A nanobody against a clostridial DUF1659 protein

A leucine in a helix of the target, with a second leucine right after it and an aspartate right before, marks the site in this run. The target is a DUF1659 domain-containing protein from Clostridia, possibly just one domain of it, and the binder is a nanobody of 124 residues. Every structure here, and every gain, loss or tie, was computed rather than measured.

Target sequence: MAVTESSKVSVLRLKFAVGETSGGDIKYKRKDIKNVKADATKEDVYAVGKALSDLLETKADVIAKVDEADLEKSM

Starting nanobody: QVQLQESGGGLVQAGGSLRLSCTVSGRTSSKSLNGWFRQAAGKGREFVAAMNVKSGSTYHTDSVKGRFTISKDSAKNTMYLQMNSLKPEDTAVYYCAHLELVEYGGELYLYINWGQGTQVTVSS

In silico complex, binder last:
């Protein structure tokens, strides 16, 4: 029996500042780009994210990598 | 549809140079990148370099910065990767890619078209 990772996904998240909350925190709109390899380095994800953000009229204020996996028992 | 064909791969000594070519055919948009990715045996594809089709701005992963240069010849619809000071760790299959962002329904979608790949082997 082993616990395995399944449904591994990584996304490149572009975040766009669109205002502030009443508490002064920055509001972000998020747009996710799928199919990022889970083993991509932070440096590569940032470089690709910057390149993709530069295609847009409104450039992202934050570039993030989000990793997710389900944990399952294989028994 | 966009089709990409790589050429120029081969065997080269460490410290040597190689230039890869990628011909790009079919319809492209101004909201796109042409670029290079590579895949070493047993690893996933990793980013190498890209160029904004409209602006010509270039992007390189840190490990190749200063050694690899992406460029284009618009008259030939051809993109190049000049690889200098090659190291054994640069050994991989190199893929030309076309990356296009499309906005649809308030979401961003990335469409990637891949070439077939060209092997680069750097011996020590």
């Amino acid at each position: 029996m082993a616990v395995t990772e399944s449904s591994k996904v990584s996304v490149l998240r572009l975040k766009f500042a669109v205002g502030e909350t009443s508490g002064g925190d920055i509001k972000y709109k998020r747009k996710d780009i799928k199919n990022v390899k889970a083993d991509a380095t932070k440096e590569d994800v940032y470089a690709v994210g910057k390149a993709l953000s530069d295609l847009l009229e409104t450039k992202a204020d934050v570039i993030a990598k989000v990793d997710e996996a389900d944990l399952e028992k294989s028994m | 549809q966009v089709q990409l064909q790589e050429s120029g791969g081969g065997l080269v000594q460490a410290g040597g140079s190689l230039r890869l070519s990628c011909t790009v055919s079919g319809r492209t948009s101004s909201k796109s990148l042409n670029g290079w990715f590579r895949q070493a045996a047993g690893k996933g594809r990793e980013f190498v370099a890209a160029m904004n089709v409209k602006s010509g701005s270039t992007y390189h992963t840190d490990s190749v910065k200063g050694r690899f240069t992406i460029s284009k010849d618009s008259a030939k619809n051809t993109m190049y990767l000049q690889m200098n000071s090659l190291k054994p760790e640069d050994t991989a299959v190199y893929y030309c890619a076309h990356l296009e962002l499309v906005e649809y329904g308030g979401e961003l979608y990335l469409y990637i078209n891949w070439g077939q790949g060209t092997q680069v082997t750097v011996s020590s």

Residues are numbered sequentially along each chain, not by an antibody scheme. The leucine is the target's L55, which with A47, V48, A51, L52 and L56 forms a nonpolar helical surface bordered by D44, K50, D54 and the loop residue E57. A strand running from K31 to K34 lies alongside. At the start, the binder's F47 and Y59 lay against the helical surface, its L33 and L101 met the leucines, and its L108 and L110 reached the strand. Each trial was made on the current lead, initially this design, and compared with it.

The first trial combined S32->D/Y59->W/L108->I. In the binder, S32 had grazed the target's L55, Y59 had rested on K50 and A51 while hydrogen bonding to D54, and L108 had contacted the target's K31 and L56. The variant was inferior by the score and was dropped. Its pose shifted, and the new aspartate found no steady partner. W59 lay against D54 and L55 and hydrogen bonded to the backbone of A51, while I108 met the target's K31 and I33 and paired with the backbone of K34. Losing the hydrogen bond to D54 may have hurt, but no single mutation can be blamed.

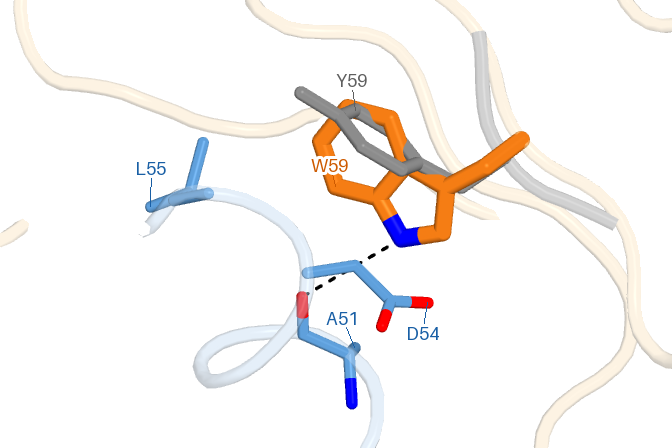
Y59->W near the target's A51, D54 and L55, with the old binder laid onto the new pose; in the close-ups the old side chain is gray, the new one orange and the target's residues blue. Each close-up shows one of several predicted models, with close polar atoms joined by dashes; the text follows the consensus of the predictions, so the two can differ.

The second trial, L33->F, changed a CDR1 leucine that sat against the target's A51, L52 and L55. It was predicted to weaken binding. The nanobody took up a different pose, in which the phenylalanine reached only L55. A rigid ring probably could not settle against the helix as the smaller leucine had.

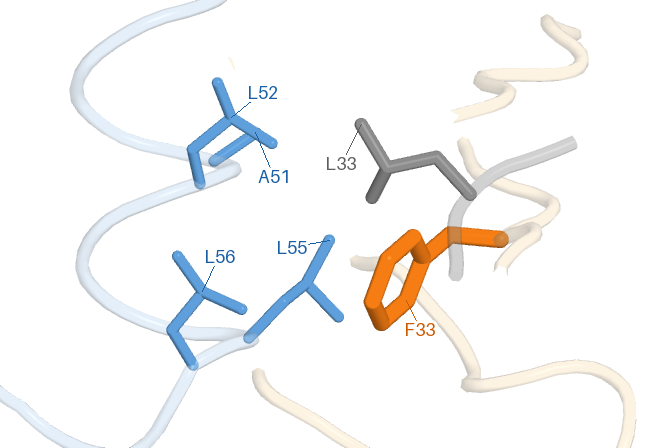
L33->F with the target's A51, L52, L55 and L56.

In the third trial, S30->D replaced a CDR1 serine that only brushed the target's L55. The score was essentially unchanged, and the serine stayed. The aspartate made the same glancing contact, so the position was probably exposed enough for a charge to remain in water.

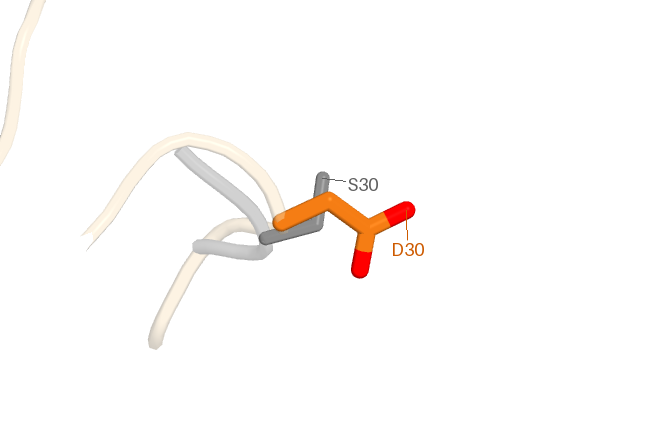
S30->D, with no target residue close enough to be drawn.

The fourth trial was L110->E, at a CDR3 leucine in contact with the target's I33 and L52. This came out about even, and the current lead stood. The glutamate gave up L52, kept I33 and formed a salt bridge with the target's K31. The new charge pair may have roughly paid for the lost nonpolar contact.

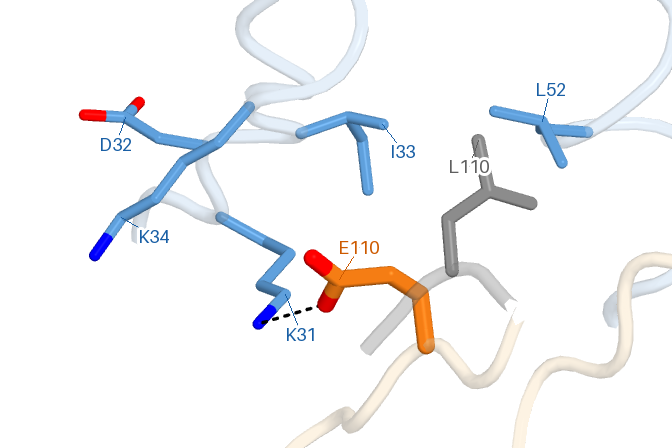
L110->E with the target's K31, D32, I33, K34 and L52.

The fifth trial, E103->W, altered a CDR3 glutamate with no lasting contact to the target. Binding was predicted to weaken. The tryptophan did no more than skim the target's K31, so its large ring gained little burial, although the contacts do not really explain the loss.

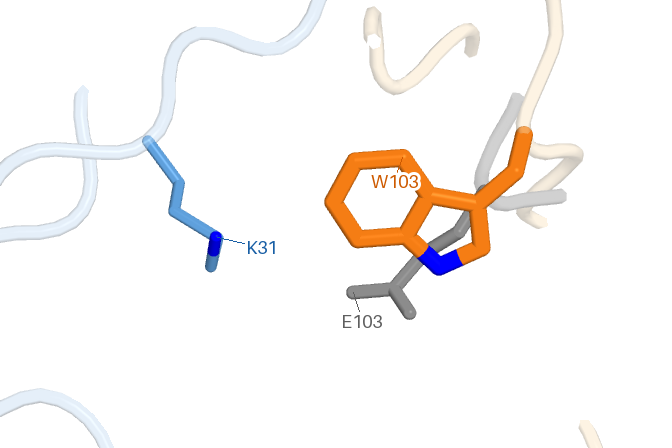
E103->W near the target's K31, with the old binder laid onto the new pose.

In the sixth trial, L101->Y changed the CDR3 residue nestled among the target's L52, L55 and L56. The variant was far inferior by the score. It could not be placed on the target with confidence, so there were no new contacts to read. A cluster of leucines plausibly had little room for a ring and little to offer a hydroxyl.

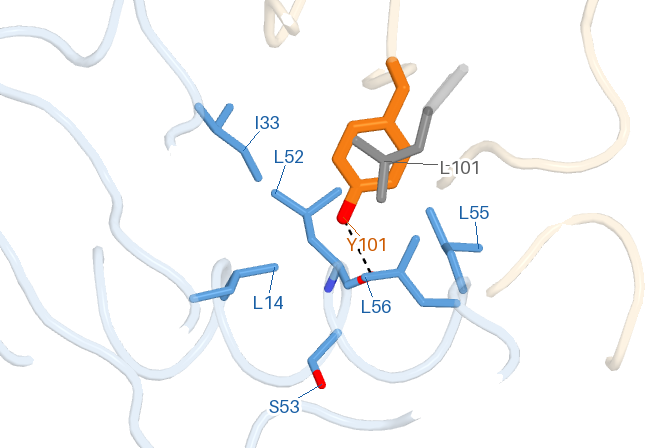
L101->Y with the target's L14, I33, L52, S53, L55 and L56.

The seventh trial took the same leucine, with the same neighbours, and made L101->W. This was predicted to weaken binding greatly, and again no reliable complex emerged. Tryptophan is largely nonpolar, which suggests that size and shape mattered here as well as hydrophobicity.

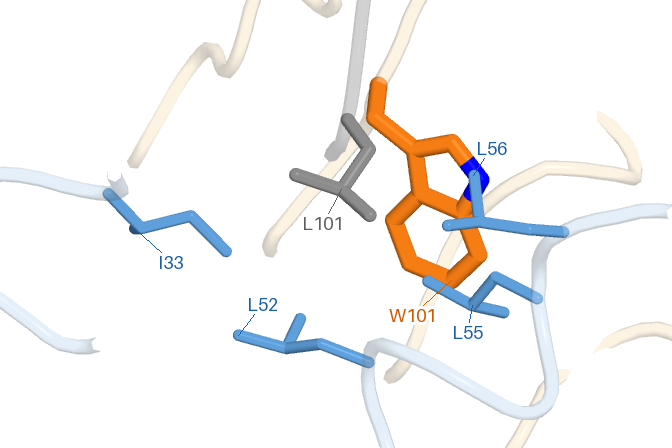
L101->W with the target's I33, L52, L55 and L56, the variant laid onto the earlier design's pose.

The eighth trial, S30->A, returned to the serine at the edge of the target's L55. It made no real difference to the score and was not kept. The alanine had no steady contact. With serine, aspartate and alanine all about equal, this side chain seemed to contribute little.

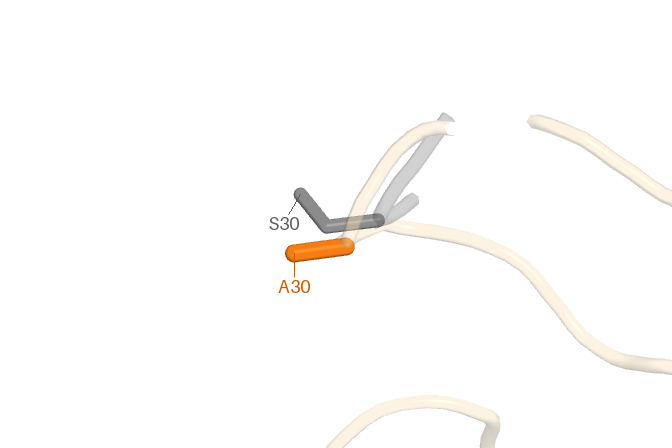
S30->A, with no target residue near enough to be drawn.

The ninth trial combined S32->G/L33->D/G106->F. The binder's S32 and G106 had lightly touched the target's L55 and K31, respectively, while its L33 lay on A51, L52 and L55. By the score the result was far inferior, and its pose was too uncertain to interpret. A carboxylate against that nonpolar surface is the obvious suspect, but adding one glycine and removing another could also have disturbed the loops.

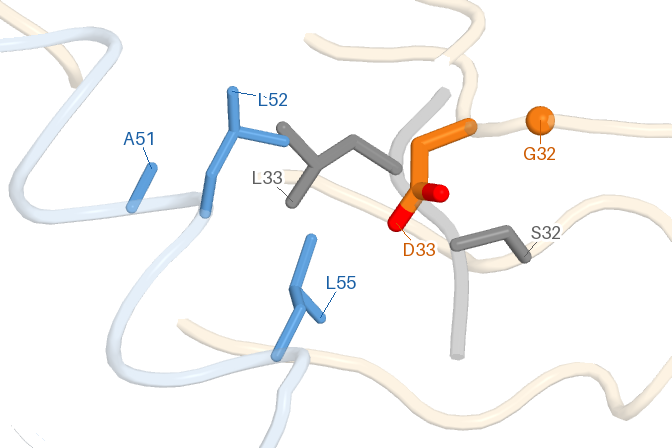
L33->D and S32->G with the target's A51, L52 and L55.

The tenth trial, K31->L, replaced a CDR1 lysine that had made only slight contact with the target's L55. It was predicted to strengthen binding and became the current lead. The new leucine settled against L55, and the pose shifted. In CDR3, E107 now met the target's K34, and L108 gained contact with I33 and a backbone hydrogen bond to K34. The binder's E46 no longer sat near the like charge of D44, though T61 lost its hydrogen bond to that residue and Y59 left K50. Covering L55 with a nonpolar side chain was the likely benefit, perhaps helped by the closer fit along the strand.

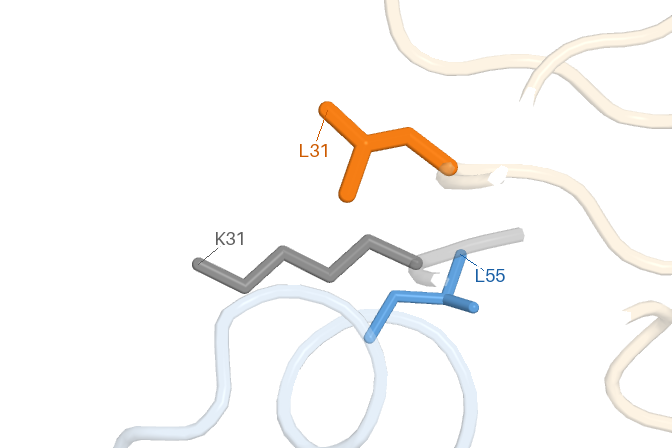
The binder's K31->L with the target's L55.

The eleventh trial was L101->K, at a leucine that in the new pose contacted the target's I33, L52 and L56. The variant proved far inferior by the score, with no dependable placement on the target. Burying a charge among those side chains would be costly. Together with the aromatic variants, this pointed to a need for a compact aliphatic residue.

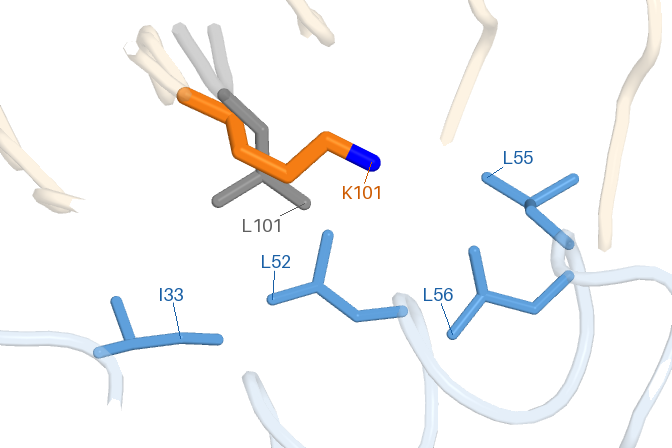
L101->K with the target's I33, L52, L55 and L56.

The twelfth trial made K54->R/S55->T/E103->Y, the first two in CDR2 and the last in CDR3. None of the old residues had a steady contact with the target. The combination was superior by the score, and all three mutations were carried forward in the current lead. R54 formed a salt bridge with the target's E57, T55 stayed out of contact, and Y103 grazed the target's K31 and L56. The salt bridge is the most plausible source of the gain, since arginine offers a carboxylate a broad, two-pronged partner, but the mutations were not tested separately.

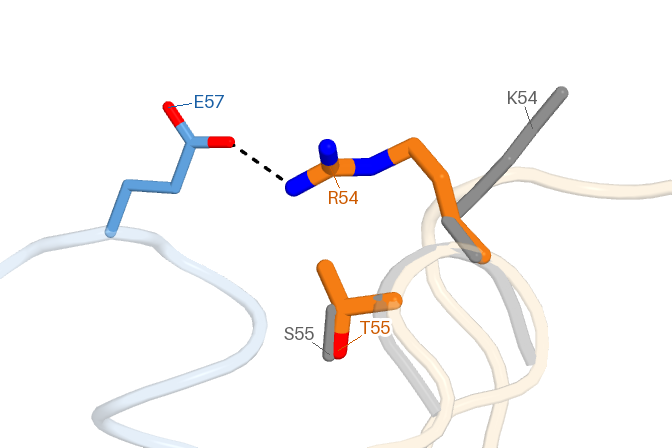
The binder's K54->R and S55->T with the target's E57.

The thirteenth trial combined Y59->W/Y109->P/L110->Y. The binder's Y59 had lain on the target's A51 and D54, hydrogen bonding to the latter, and Y109 had rested on K34. L110 had touched L52 and made hydrogen bonds through its backbone to K34 and N35. A large weakening of binding was predicted, and no trustworthy pose was found. Proline may have distorted the stretch of CDR3 that paired with the target's strand, though either larger ring could also have been responsible.

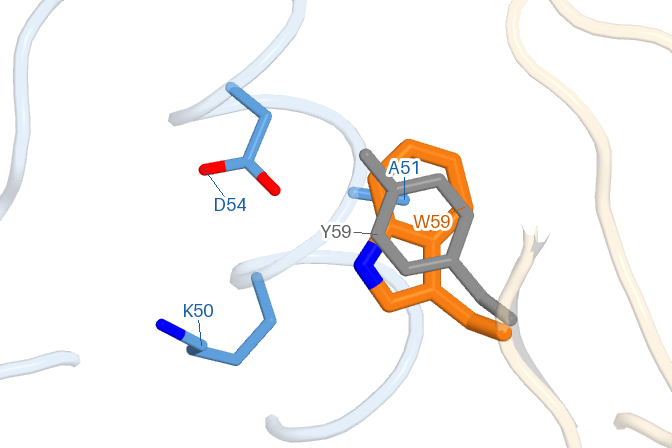
Y59->W with the target's K50, A51 and D54, the variant laid onto the earlier design's pose.

The fourteenth trial, L31->K, put the original lysine back in place of the binder leucine lying on the target's L55. It was far inferior by the score. The lysine only brushed L55 and E57, and the salt bridge between the binder's R54 and E57 disappeared. This supported the value of the leucine, and suggested that it also helped to hold CDR2 where the arginine could reach its partner.

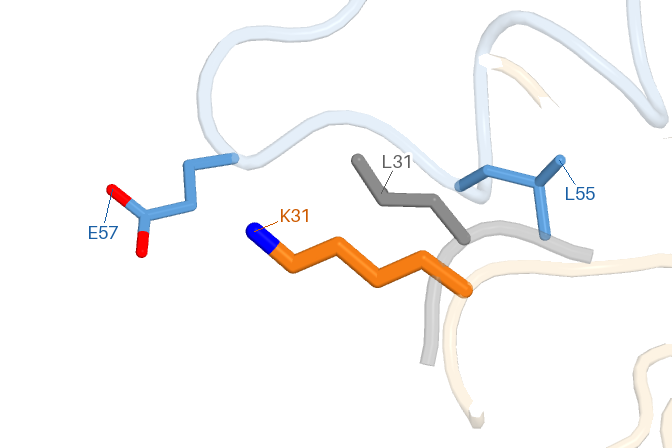
The binder's L31->K with the target's L55 and E57, the old binder laid onto the new pose.

In the fifteenth trial the mutations were L33->V/R54->F/L99->K. The binder's L33 had covered the target's A51, L52 and L55, R54 had paired with E57, and L99 in CDR3 had just reached V48. Predicted binding weakened sharply, and the variant had no credible pose. Valine has a shorter reach, phenylalanine cannot form a salt bridge, and lysine brought a charge near a nonpolar surface, so any of them could have contributed.

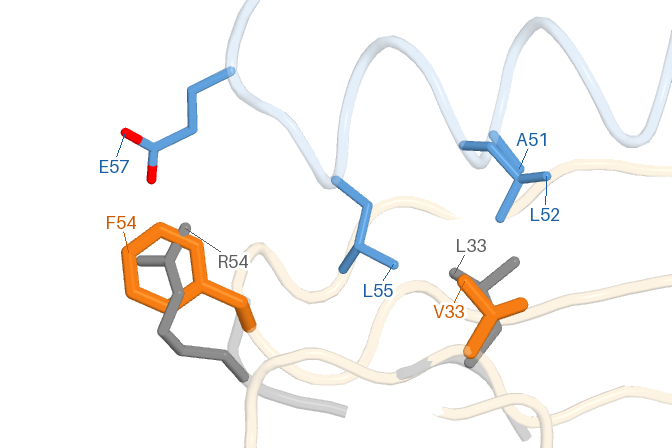
R54->F and L33->V with the target's A51, L52, L55 and E57, the variant laid onto the earlier design's pose.

The sixteenth trial, Y59->L, replaced the CDR2 tyrosine that lay on the target's A51 and hydrogen bonded to D54. The variant was inferior by the score and was set aside. The leucine contacted K50 and A51, and the binder's S57 picked up a hydrogen bond to D54, but its F47 lost contact with D44 and V48. The tyrosine probably served both to engage D54 and to seat the neighbouring framework on the target.

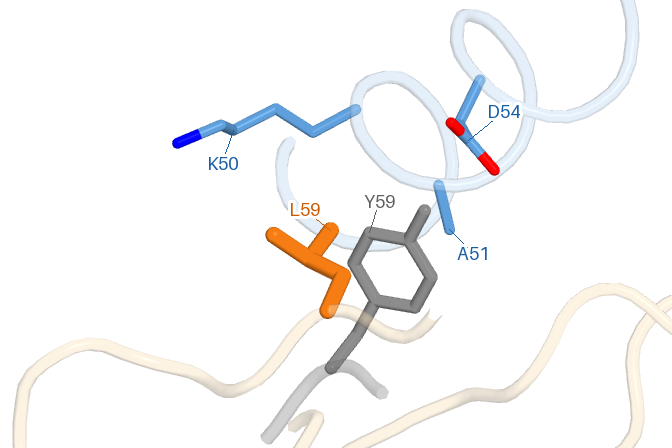
Y59->L with the target's K50, A51 and D54.

The best design overall was that of the twelfth trial, carrying K31->L/K54->R/S55->T/E103->Y. It was far superior to the start by the score, although its predicted interface was only moderately confident.

Final nanobody: QVQLQESGGGLVQAGGSLRLSCTVSGRTSSLSLNGWFRQAAGKGREFVAAMNVRTGSTYHTDSVKGRFTISKDSAKNTMYLQMNSLKPEDTAVYYCAHLELVYYGGELYLYINWGQGTQVTVSS

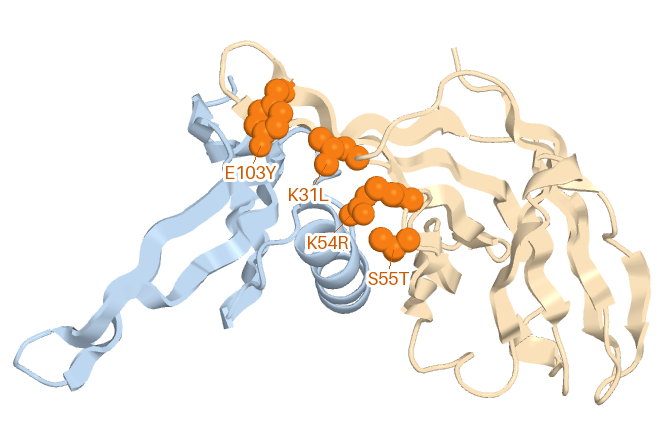
The whole final complex, with the target pale blue, the binder pale orange and the side chains that differ from the start as orange spheres.

Against this target, the predictions favor medium-sized aliphatic side chains over the helical leucines: binder L31 on L55, L33 across A51, L52 and L55, and L101 among I33, L52, L55 and L56. At the rim they favor a tyrosine at binder position 59 to hydrogen bond with D54 and, less certainly, an arginine at 54 to pair with E57. In the final model, the binder's F47 also covered D44, A47 and V48, and its residues 107 to 110 ran along the target's strand, with backbone hydrogen bonds to K34 and N35 that are probably worth preserving. Binder position 30 was tolerant, and 110 accepted glutamate in the starting design. The predictions argue against aromatic rings or lysine at 101, phenylalanine at 33, lysine at 31, leucine at 59 and tryptophan at 103.